# A nanobody against a DUF2218 domain-containing protein from Corynebacterium cystitidis

Target: MSETLTSTARVRTERPARYAKQLASHFSRKLNTHWDSDAARGTIEFPGEGIDGTPTQVDLIASDDVLMMTMTAEPARVEECERIVAMHLIRFGAKDNLQVTWTRSGGSEAHYSVADLEK

Starting nanobody: EVQLVESGGGLVRAGGSLRLSCAASLRILDYLDIVFGWFRQDPGKEREFVAAISGLDGRTSYPDSVKGRFTISKDNARNAVYLQMNNLKPEDTAVYYCAVGSLFRFGEESYKYWGQGTQVTVSS

The two are predicted to dock like this:
């Protein structure tokens, strides 16, 4: 099986559970998702490429003022899945000027903000 | 339901340029969750990915065979997608198809809507 890596983002917001629920709800239209309101936790699963591809799993954990997102993905898929999740969150939270920095297990980072939205 | 109509194909000498257009006939619902793509196919061969552009943020993707020569773009106001093809080679000869697919799935199988295609022929 292909190796996976982990990428983590901690998004500061006064409404972490609301945004986590909104993400899970939006993706549930097409993807395998779960949201537990009591635990303020959820998951989103992106399918792998073809029958043999390893799915990408995103874990959402909301605390008082931080939404923590942890992604486990194949190296070839991590950047695209990071971007998809971050850009949706940024659109949902545009009024709050949300920013997302993914930090991968190898130390590299990817940063997203409202500046990355189309004009 | 989306209807896609390609135009701009034709015959061109090697080294030349063509610009393909793809017009979508209906407003695309959930346009932030879609990808526009260009594919090409020679008779008897499998369809080949050529270019994609994300509705979410306009990010583009190309295979190595066309990178640096082809540029995909879109015009949201006109509901249109374009493929600028420069420095064309005989191997670029094919029928080119415009397609619309899901941002959440990967690969060709994610594309649900396809145009009829436009022929591009590159002569030596």
């Amino acid at each position: 099986m292909s190796e996976t890596l982990t990428s983590t983002a901690r998004v500061r917001t006064e409404r972490p559970a609301r945004y986590a629920k909104q993400l899970a709800s939006h993706f549930s239209r097409k993807l395998n998702t779960h949201w537990d309101s009591d635990a303020a936790r959820g998951t989103i699963e992106f399918p792998g490429e073809g029958i043999d591809g390893t799915p990408t799993q995103v874990d959402l954990i909301a605390s008082d003022d931080v939404l923590m997102m942890t992604m486990t993905a194949e190296p070839a898929r991590v950047e695209e899945c990071e971007r998809i999740v971050a850009m949706h969150l940024i659109r949902f939270g545009a009024k709050d000027n949300l920013q997302v920095t993914w930090t991968r297990s190898g130390g590299s980072e990817a940063h997203y903000s409202v500046a990355d939205l189309e004009k | 339901e989306v209807q896609l109509v390609e135009s701009g194909g034709g015959l061109v000498r090697a080294g030349g340029s063509l610009r393909l257009s793809c017009a979508a006939s209906l407003r695309i619902l959930d346009y932030l969750d879609i990808v526009f793509g260009w594919f090409r196919q020679d008779p008897g061969k499998e369809r080949e990915f050529v270019a994609a552009i994300s509705g979410l943020d306009g990010r583009t993707s190309y295979p190595d065979s066309v990178k640096g020569r082809f540029t995909i773009s879109k015009d949201n106001a006109r509901n249109a997608v374009y493929l600028q093809m420069n420095n064309l080679k005989p191997e670029d000869t094919a029928v080119y198809y415009c397609a619309v697919g899901s941002l959440f799935r990967f690969g060709e199988e994610s594309y649900k809507y396809w145009g009829q295609g436009t022929q591009v022929t590159v002569s030596s």

The site is largely helical. Target F27, L31, F46, I84 and M87 offer hydrophobic surface, bordered by H26, H88 and the basic K30, R83 and R91. The nanobody reaches it with all three CDRs, while its framework K74 pairs with target E118. Numbering is sequential along each chain, not an antibody scheme.

All structures and binding outcomes here are computed, not measured. Each step mutates the parent, the best design so far.

## Step 1: R59E, F104L, F106A

With R59E, F104L and F106A installed, the nanobody is predicted to be a poorer binder. In the parent, CDR2's R59 lies against target R83 despite their like charges. In CDR3, F104 nestles among target F27, K30, L31, F46 and I84, while F106 grazes P47, R77 and E80. The variant cannot be placed reliably. Stripping out both rings may cost more than the charge reversal could repay, but the effects are inseparable.

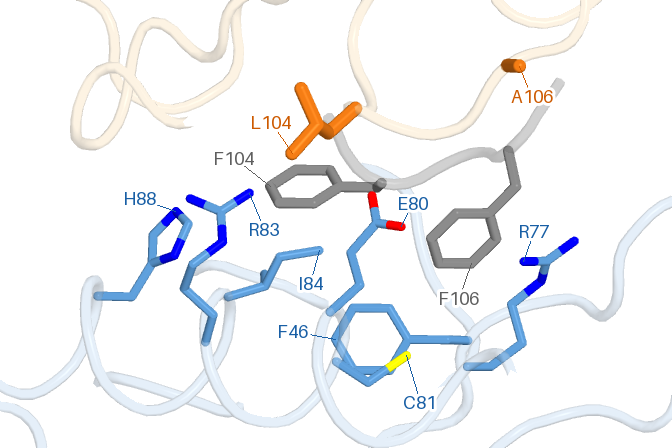
F104L and F106A on the parent's pose near target F46, E80 and I84, with old side chains gray, new ones orange and target residues blue. The close-ups each come from a single predicted structure, whose polar contacts are dashed; the text goes by what most predictions agree on, which may be fewer bonds.

## Step 2: L56F, F106G, G107T

For L56F, F106G and G107T, predicted binding deteriorates. CDR2's L56 rests on target I84 and M87, whereas G107 has no steady partner. No dependable pose emerges. A ring may crowd position 56, and moving the glycine could reshape CDR3.

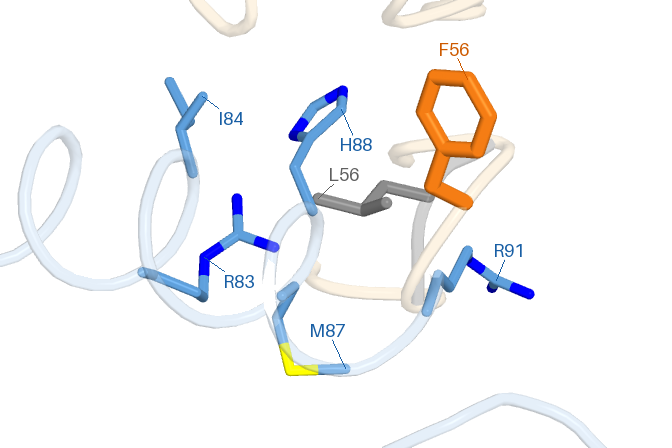
L56F on the parent's pose, near target I84, M87 and H88.

## Step 3: L32F

The L32F variant is predicted to bind more tightly than the parent. In CDR1, leucine reaches only target R91; phenylalanine also meets M87 and H88. A broad, flat ring plausibly covers this helix face better, lying against methionine, histidine and arginine alike. This becomes the parent.

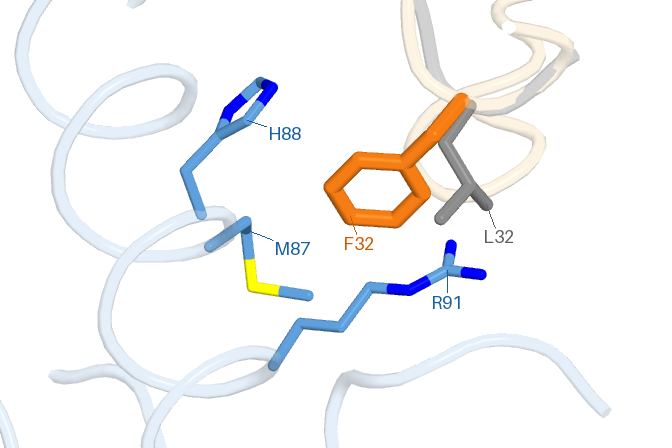
L32F beside target M87, H88 and R91.

## Step 4: F32K

Following F32K, the modelled complex shows severely impaired binding. The ring that covered target M87, H88 and R91 is gone, and the pose becomes uncertain. Lysine probably suffers both from lacking that flat surface and from bringing positive charge toward R91.

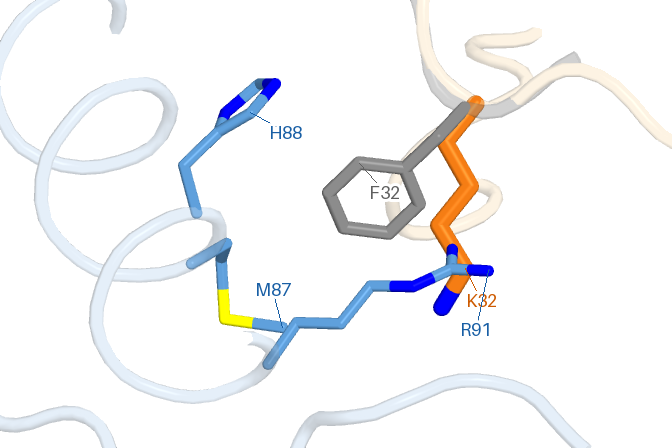
F32K on the parent's pose, beside target M87, H88 and R91.

## Step 5: F32L, L56F

If we introduce F32L and L56F, we expect much looser binding. The first undoes the gain at position 32; the second enlarges a leucine now touching target R83, I84 and M87. Leucine at 32 supported a pose in the starting design and this variant has no reliable one, so suspicion falls on F56.

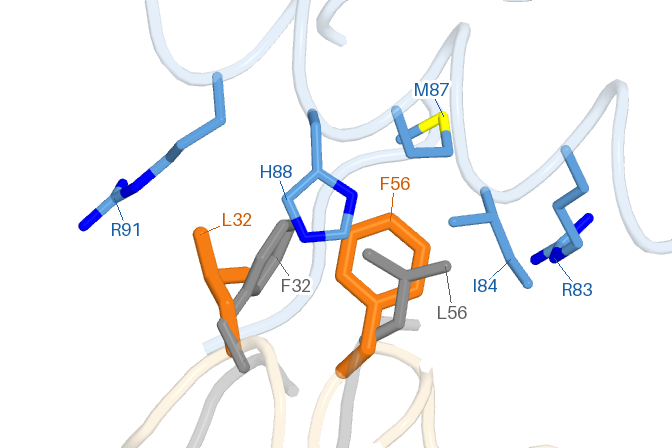
L56F and F32L, with target R83, I84, M87, H88 and R91.

## Step 6: F32Q, R59W, F104E

Introducing F32Q, R59W and F104E sharply lowers predicted affinity. The parent's R59 now forms a salt bridge with target E79, which tryptophan cannot keep. Glutamine removes the ring at 32, and glutamate puts charge where F104 meets target F27, L31 and I84. Any of these could account for the unresolved pose.

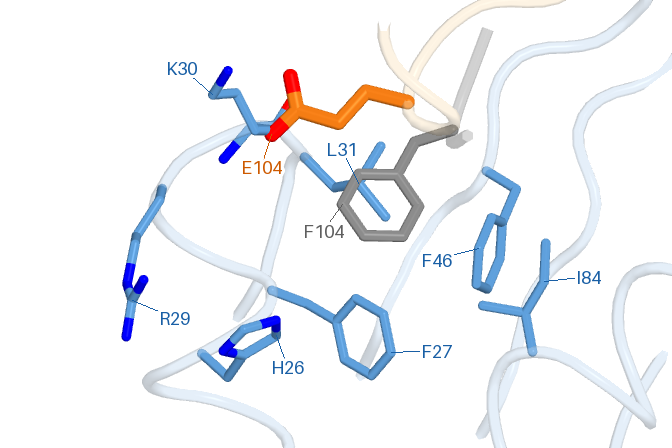
F104E on the parent's pose, near target F27, K30, L31 and F46.

## Step 7: L56W, L103H, F106W

With L56W, L103H and F106W installed, the nanobody is predicted to be a far weaker binder. In the parent, L56 and CDR3's L103 both touch target I84, and F106 lies against E49, R77 and E80. The variant finds no convincing placement, perhaps because the tryptophans are too bulky or histidine too polar beside I84.

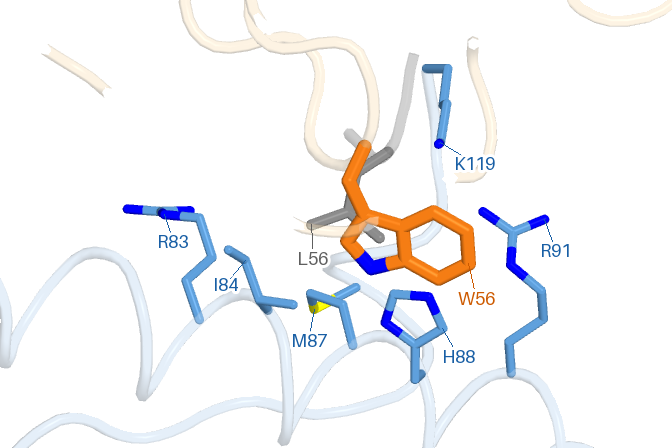
L56W near target R83, I84, M87 and H88.

## Step 8: L103Y

For L103Y, predicted binding deteriorates badly. This mutation alone replaces leucine's contact with target I84 and leaves the pose in doubt. I infer that the space suits a compact aliphatic group better than a long ring ending in a hydroxyl.

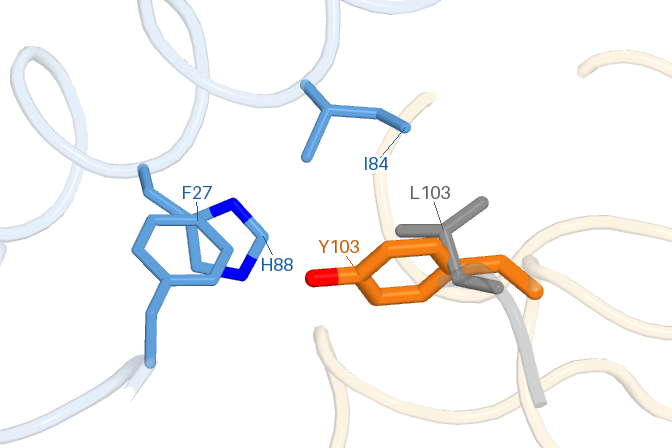
L103Y near target F27, I84 and H88.

## Step 9: D33F, D57I

The variant carrying D33F and D57I is predicted to bind far less tightly. CDR1's D33 hydrogen-bonds to target H26 and H88, and CDR2's D57 forms a salt bridge with R83. Neither hydrophobic replacement can do that work, which probably explains why no trustworthy pose remains.

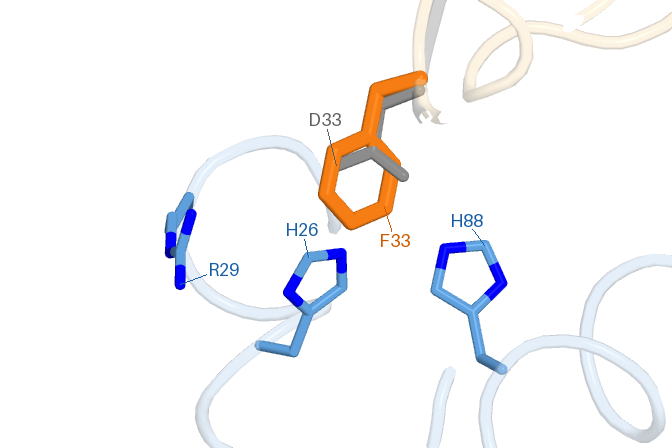
D33F on the parent's pose, near target H26, R29 and H88.

## Step 10: D33Y, R59S

Following D33Y and R59S, modelled binding is greatly impaired. Tyrosine can hydrogen-bond, but its hydroxyl sits much farther out than the carboxylate that engages target H26 and H88. Serine gives up the salt bridge to target E79. The pose is again unsettled, and either change could be responsible.

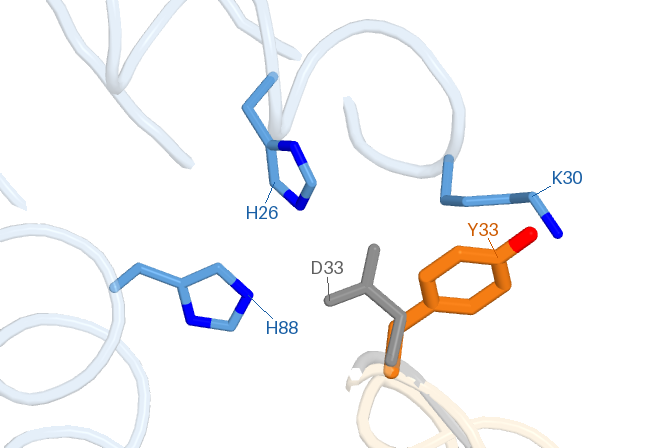
D33Y on the parent's pose, near target H26, K30 and H88.

## Step 11: L56Y, R59W, F106R

If we introduce L56Y, R59W and F106R, we expect far looser binding. Large rings replace the leucine against target I84 and M87 and the arginine paired with E79. Arginine at 106 could suit target E49 and E80, but R77 is there too. Without a reliable pose, crowding in CDR2 is only a guess.

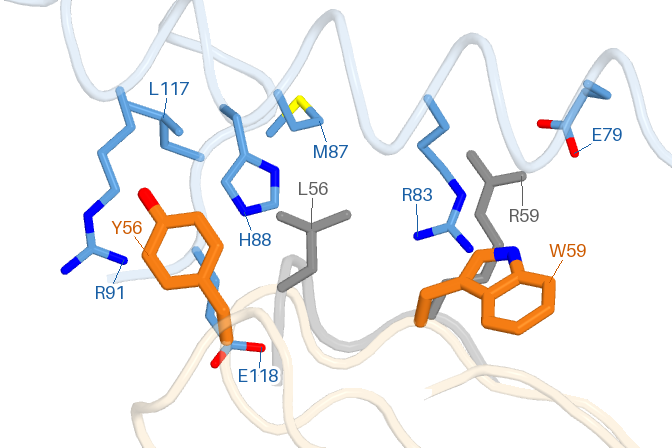
L56Y and R59W on the parent's pose, near target E79, R83, M87 and H88.

## Step 12: R59H, L103I

Introducing R59H and L103I raises predicted affinity. H59 stays against target R83, giving up the E79 salt bridge but also the like-charge pairing. I103 keeps the contact with target I84. Nearby, the binder's F106 gains target F46 and C81, while F104 lets go of I84 and H88. Relieved repulsion and a resettled CDR3 are both plausible causes. Both mutations carry forward.

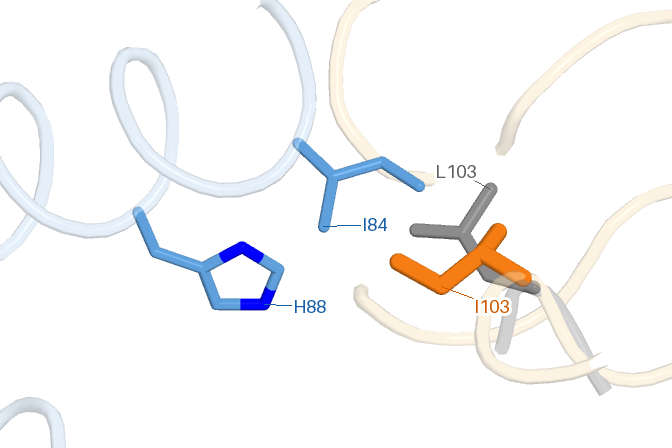
L103I beside target I84 and H88.

## Step 13: R105Y, G107R, K112D

With R105Y, G107R and K112D installed, the nanobody is predicted to be a far better binder. These CDR3 positions had little or no contact. Now Y105 lies against target E80 and I84, R107 rests on P47 and hydrogen-bonds to the G48 backbone, and D112 forms a salt bridge with K30.

The pose also shifts. The binder's F32 gains target H26 and F92, and D33 settles against H88; L56 and I103 leave target I84, and F104 leaves F27. The gain probably reflects both the new contacts and this reseating, and no mutation can claim it alone. This is the new parent.

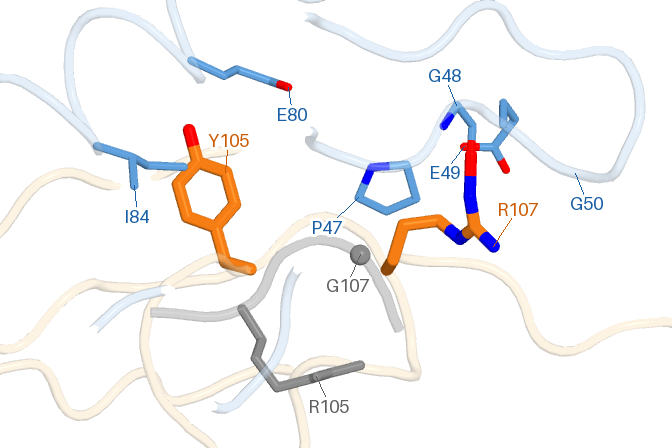
G107R and R105Y, with the old binder laid onto the new pose, near target P47, G48, E80 and I84.

## Step 14: I103T, R107D, S110G

For I103T, R107D and S110G, predicted binding falls steeply. I103 now sits against target H26, F27 and K30, where threonine would offer less hydrophobic surface. Aspartate cannot reproduce R107's reach to the target G48 backbone. S110 bonds to target K30 through its backbone, which glycine retains, though it may loosen the loop. No credible pose is left to distinguish these explanations.

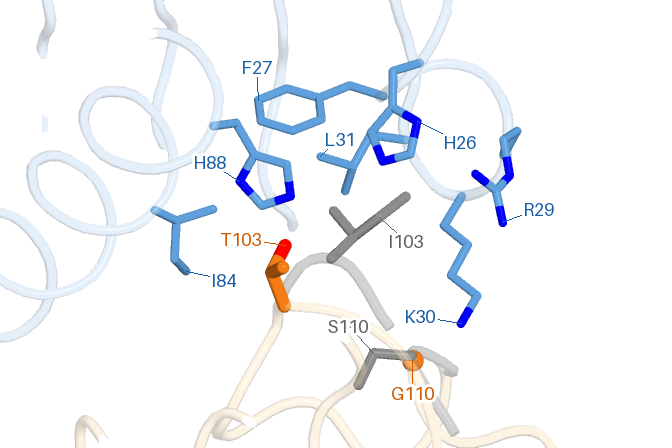
I103T and S110G on the parent's pose, near target H26, F27 and K30.

## Step 15: L56V

The L56V variant is predicted to bind much less tightly than the parent. Valine keeps the backbone hydrogen bond with target E118 but loses leucine's contacts with M87, H88, R91 and L117, apparently being too short. The binder's D33 gains a salt bridge with target R29, yet F32 loses target H26 and S102 loses its backbone bond to K30. One carbon less seems to disturb all three loops.

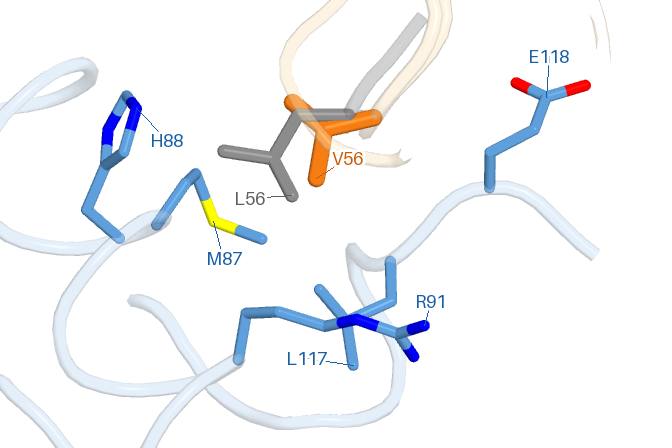
L56V near target M87, H88, R91, L117 and E118.

## What this target wants

The best design comes from step 13 and carries L32F, R59H, L103I, R105Y, G107R and K112D. It is predicted to bind far better than the start, with a confidently modelled interface.

Final nanobody: EVQLVESGGGLVRAGGSLRLSCAASLRILDYFDIVFGWFRQDPGKEREFVAAISGLDGHTSYPDSVKGRFTISKDNARNAVYLQMNNLKPEDTAVYYCAVGSIFYFREESYDYWGQGTQVTVSS

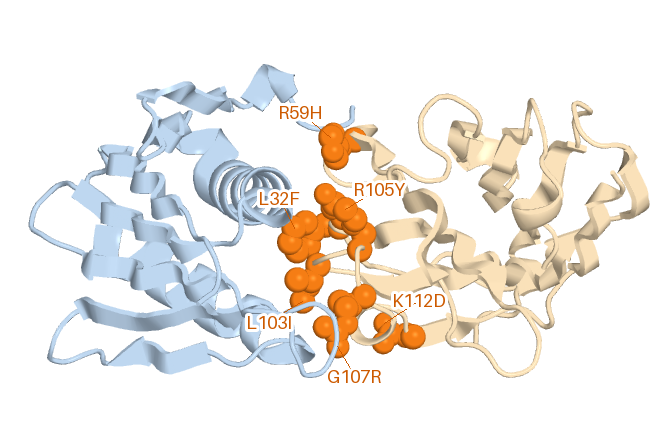
The final complex, with the target pale blue, the binder pale orange and side chains that differ from the start as orange spheres.

The predictions favor phenylalanine at binder position 32, against target H26, H88, R91 and F92, and leucine at 56, against M87 and its neighbors. Position 103 suits leucine or isoleucine. These preferences have support from single mutations: avoid lysine at 32, valine at 56 and tyrosine at 103. Every variant with a ring at 56 also fares worse, though always alongside other changes.

The remaining preferences rest on grouped mutations and modelled contacts. In CDR3, the predictions favor aromatic F104, Y105 and F106 across target L31, F46, C81 and I84, with R107 reaching the G48 backbone. Around this core, they favor complementary polar groups on the binder: D33 for target H26 and H88, D57 and H59 for R83, S102 and D112 for K30, and K74 for E118. Avoid trading the aspartates at 33 and 57 for hydrophobic bulk, or stripping the rings from CDR3.